Fitting a minibinder to a Chitinophaga DUF1735 protein

A surface that mixes oily and charged side chains poses a double problem: a binder has to cover the nonpolar patches while compensating any charges it pulls away from water. This site on a DUF1735 domain-containing protein from Chitinophaga had that character, with a leucine-rich helix and strands bearing aromatic, acidic and basic residues. The binder was a helical minibinder of 94 residues. All complexes were modeled, so structures and outcomes alike are predictions, not measurements.

Target sequence: MKTWLYLPLLLLGFILPGCTKTTNEVVIPNQTILYELNPGDWKQDTNGMYYFVIPVPELKNVNQTDGVIVSLARYAPNSSEEPQNYELLPQVYNSQTYLVTHNAQAVEIDIKGQNGTASTPPATKVRVKIVLIPSVQ

Starting binder sequence: SFEEYLKIYDEIVNKYRNDPKLREYYKKYLEVKKELQEVYKQMEEVIKKGESEENRELFQKYYERFQKILKRLHELYRILARPYYREEREKRNQ

Each variant was made from the running best, initially the starting binder, and compared with it.

The first variant carried R78N. Binder R78, in helix 3, lay against target I33, Y35 and P55, hydrogen-bonded to the P55 backbone and formed a salt bridge with target E58. When R78N was introduced, predicted binding was greatly weakened, and the edit was dropped. No reliable pose emerged, but a short, neutral asparagine probably could not span those partners.

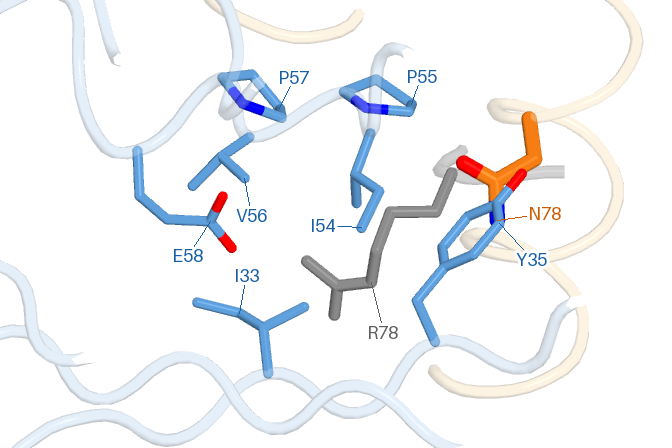
Binder edit R78N is shown with the old side chain gray, the new one orange and target residues, including Y35, P55 and E58, blue. Only one of the repeated predictions is pictured each time, with dashes for its possible hydrogen bonds; the text counts only contacts that most of the models share.

R78M replaced the same arginine with a long, nonpolar side chain. This binder was predicted to be far looser than the running best and was set aside. Its placement was uncertain. Methionine can mimic arginine's hydrocarbon stem but not its charged tip, suggesting that packing alone was insufficient.

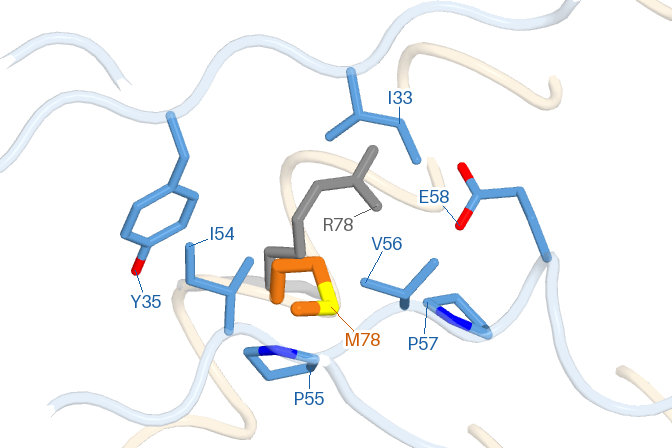
R78M is overlaid on the earlier pose near target I33, P55 and E58.

E51D shortened an acidic binder loop residue that rested on target W4. Taken on its own, it appeared binding-neutral in the model and was not kept. D51 still touched W4 and hydrogen-bonded to it, but the pose shifted, separating binder Y5 from target K60 and binder I47 from target W4 and L7. Gains and losses may have canceled.

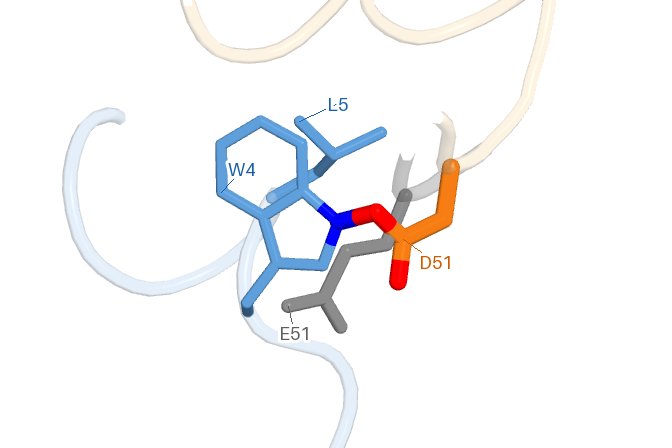
E51D is shown beside target W4 and L5.

R92K changed a helix 3 arginine that formed a salt bridge with target E108. In this binder, the edit sharply impaired computed binding and was rejected. The model gave no dependable pose. Since lysine preserves the charge, arginine's reach or its broad hydrogen-bonding tip may have mattered.

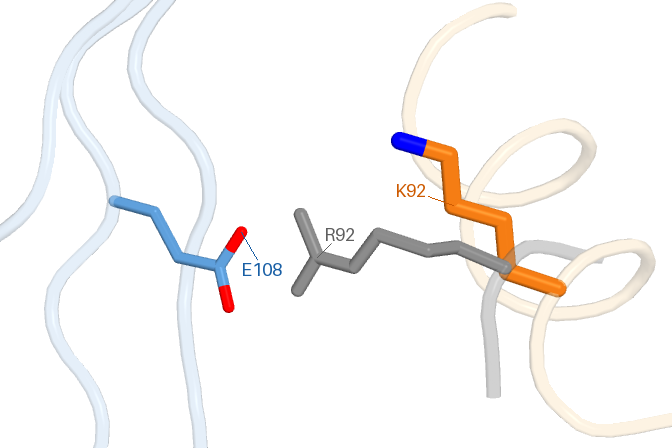
R92K is overlaid on the earlier pose beside target E108.

R78E+R89Y altered two binder arginines. R78 paired with target E58, while R89 bridged to target D45, E108 and D110 and lay against target Y51 and V53. When both edits were introduced, predicted binding fell steeply, and neither was retained. The complex could not be modeled with confidence. Losing positive charge opposite two acidic patches was a plausible cause, although the edits' shares could not be separated.

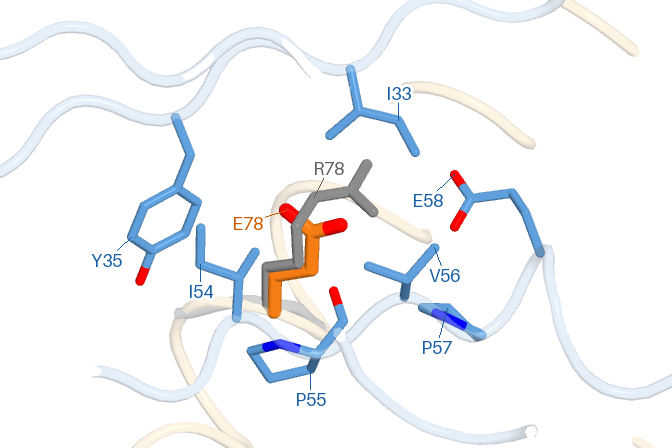
R78E is overlaid on the earlier pose near target Y35, P55 and E58.

Q60Y+R78Y put tyrosines at binder Q60, which grazed target L16 and C19, and at the arginine spanning target Y35, P55 and E58. The resulting binder was expected to be much looser than the running best and was discarded. No clear pose was found. Tyrosine could not supply the salt bridge, which may explain the loss, though Q60Y could also have contributed.

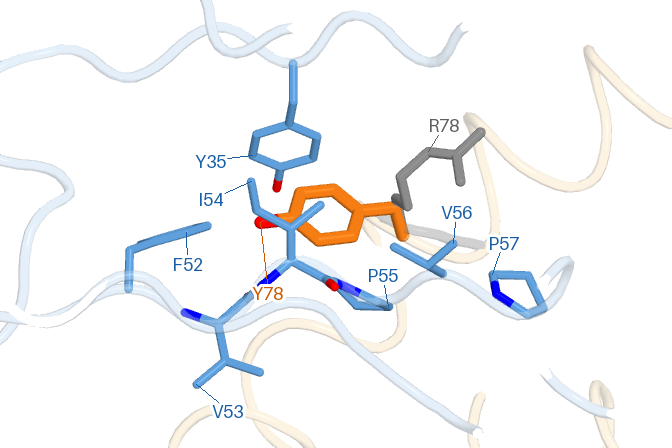
R78Y is overlaid on the earlier pose near target Y35, F52 and P55.

I8E placed an acid in helix 1, where binder I8 had leaned on target K60. Taken on its own, it appeared to favor binding in the model, and this variant became the running best. E8 formed a salt bridge with K60, while the pose moved and binder Y5 lost contact with that lysine. A complementary charge probably suited K60 better than a nonpolar neighbor did.

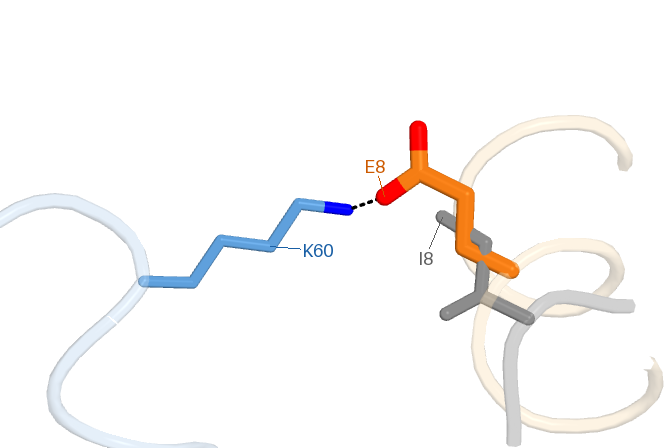
I8E is shown with target K60.

R86T replaced a helix 3 arginine that sat against target K43. Introduced into this binder, it improved predicted binding and was carried forward with I8E. T86 only brushed target K43 and Y51. In the adjusted pose, binder R82 reached target P55 and binder Y85 left target V53. Relief of repulsion between two positive side chains was the likely benefit, a reminder that a contact can be a liability.

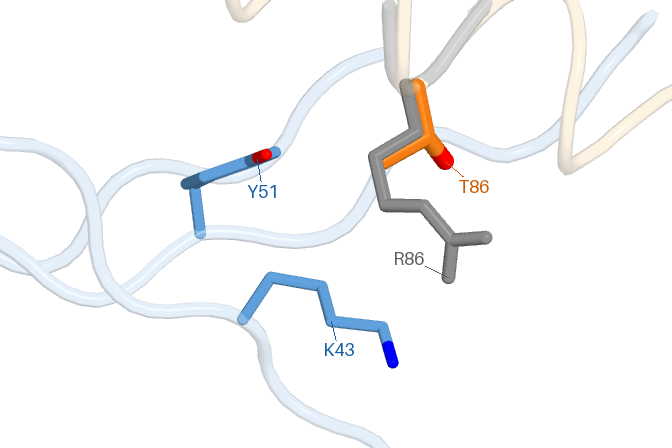
R86T is shown with target K43 and Y51.

R56K+R92A changed binder R56, which by then had no consistent target contact, and R92, the partner of target E108. When the pair entered the running best, modeled binding was greatly weakened, so it was dropped. No trustworthy pose remained. Loss of the salt bridge seemed the likelier cause, given the earlier R92K result, but neither edit was tested alone.

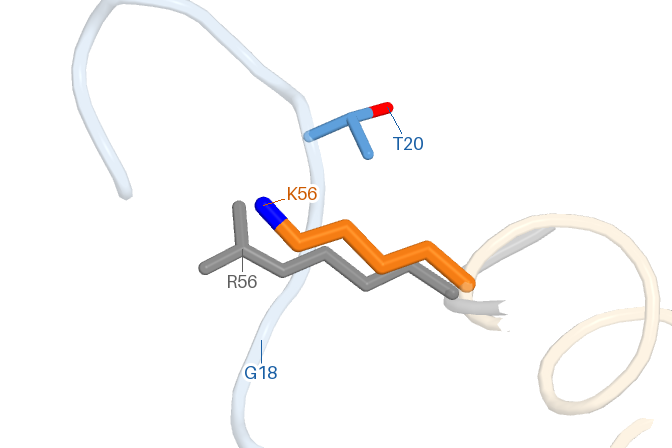
R56K is overlaid on the earlier pose near target G18 and T20.

R92K was then tried in the binder carrying I8E+R86T, where R92 still paired with target E108. The prediction was for a far looser binder than the running best, and arginine stayed. The pose was again unresolved, reinforcing the inference that positive charge alone was not enough here.

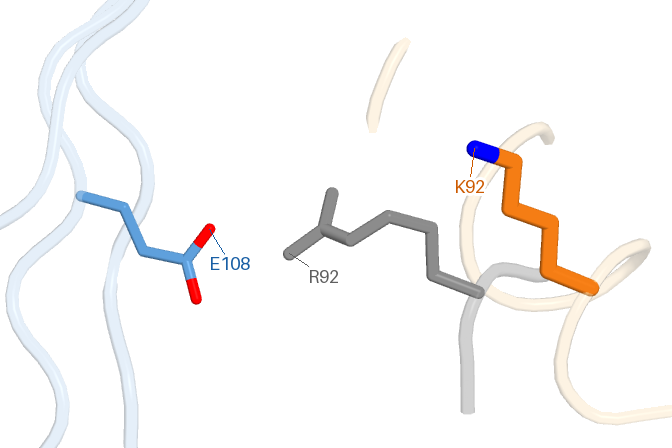
R92K is superimposed on the earlier pose next to target E108.

R82P replaced a helix 3 arginine that touched target F52 and P55 and now lay near the like charge of target K43. By itself, the edit appeared to favor modeled binding, and it joined the running best. P82 kept both packing partners. As the pose shifted, binder F66 met target F14 and binder Y85 met target V53 and A106, while binder N93 lost a hydrogen bond to target D45. Proline usually strains a helix, but reduced repulsion and the added packing may have outweighed that cost.

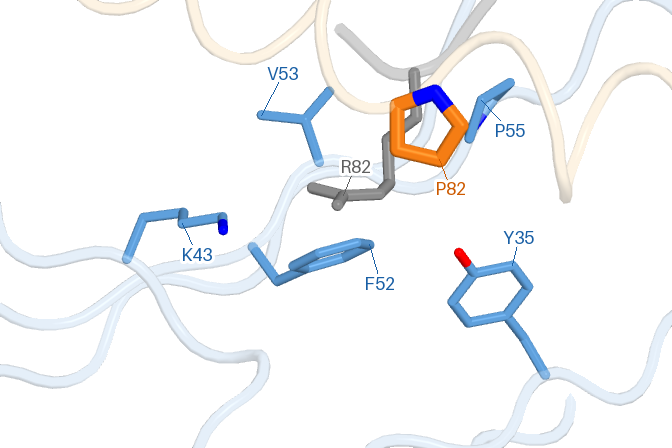
R82P is shown among target K43, F52 and P55.

R78Q put a neutral amide in place of the binder arginine contacting target I33, Y35, P55 and E58. In this binder, it severely impaired predicted binding and was rejected. Q78 still lay on Y35, with a backbone hydrogen bond to it, and still bonded to the P55 backbone, but the I33 contact and E58 salt bridge were gone. The shifted pose brought binder A81 onto target P55, while parting binder F66 from target F14 and binder Y85 from target A106. Hydrogen bonds apparently could not replace arginine's combination of length and charge.

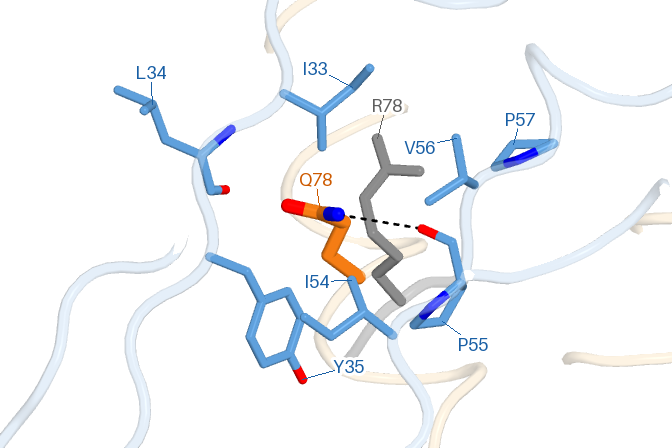
R78Q is shown with target I33, Y35 and P55.

E4G+H74F changed binder E4, which had no stable target contact, and binder H74, which touched target P57 and E58 and hydrogen-bonded to the latter. When the two were introduced, computed binding improved, and both were kept. F74 retained the packing without the hydrogen bond, and G4 made no lasting contact. Binder Y5 gained a hydrogen bond to target N61, and binder Y85 left target A106. A more hydrophobic ring may have suited P57, but neither edit could be credited separately.

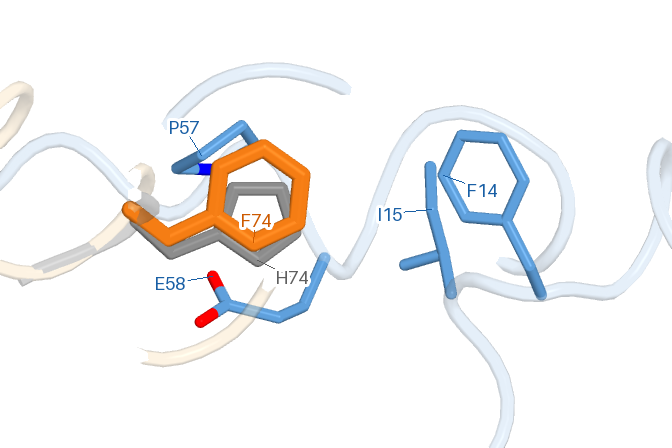
H74F is shown near target F14, P57 and E58.

F59W+P82V changed binder F59, which rested on target L7, and binder P82, which rested on target F52 and P55. This binder was predicted to be on par with the running best and was not adopted. W59 touched target L11 instead, and V82 kept proline's partners. Binder R78 and A81 gained packing on target I54 and P55, respectively, but R78 lost its backbone hydrogen bond to target Y35, and binder Y5 left target F14. Unless the edits offset each other, position 82 did not seem to require proline itself.

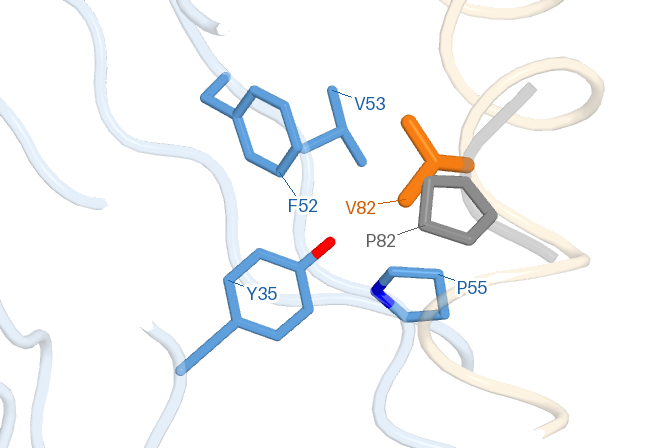
P82V is shown with target F52, V53 and P55.

I47V trimmed a helix 2 side chain lying against target W4 and L7. Taken alone, it appeared neutral for predicted binding and was not kept. In a shifted pose, V47 merely skimmed target L11, and binder Y5 lost target F14. The lost contacts did not explain the unchanged outcome.

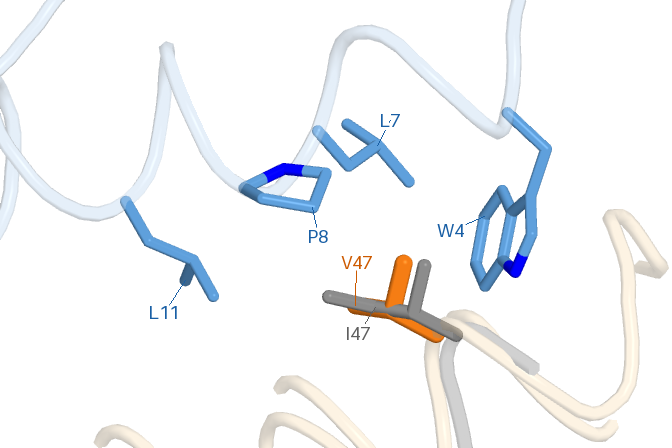
I47V is shown near target W4, L7 and L11.

Y40V+I47V combined that trim with an edit to binder Y40, which touched target L11. Introduced into this binder, the pair had essentially no effect on computed binding, and the running best stood. V40 made no persistent contact, while V47 lay against target W4, L5 and P8. Binder F59 and F66 picked up target P8 and L12, respectively, and binder Y5 lost its hydrogen bond to target N61. This oily target helix seemed to accept several packing arrangements.

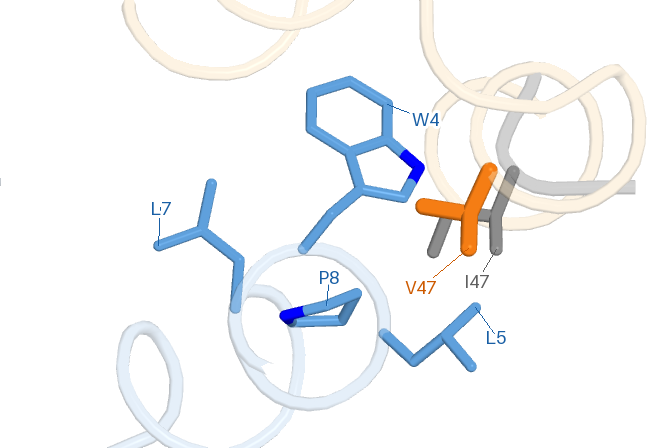
I47V is shown with target W4, L5 and P8.

The best design overall carried E4G+I8E+H74F+R82P+R86T. It was predicted to bind far better than the start, with a confidently modeled interface.

Final binder sequence: SFEGYLKEYDEIVNKYRNDPKLREYYKKYLEVKKELQEVYKQMEEVIKKGESEENRELFQKYYERFQKILKRLFELYRILAPPYYTEEREKRNQ

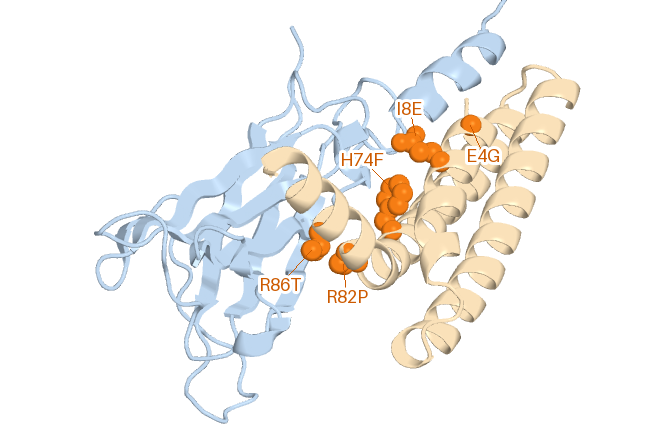
The whole final complex is shown with the target pale blue, the binder pale orange and side chains that differ from the start as orange spheres.

The predictions favored an interface carried mainly by binder helix 3. Position 78 called for arginine, reaching across target I33, Y35 and P55 to E58. Arginine was also favored at 92, although its salt bridge to target E108 was not among the final contacts. Binder R89 engaged the acidic cluster of target D45, E108 and D110, but was never edited alone. Around these charges, binder rings F74, Y77 and Y85 covered target P57, P55 and V53.

The models also preferred an acid at binder position 8, facing target K60, and compact, uncharged residues at 82 and 86. The nonpolar contacts of binder positions 40, 47 and 59 tolerated the changes tried, without gain. The predictions argued against placing positive charge beside target K43 and against replacing binder R78 or R92, even, in the case of R92, with lysine.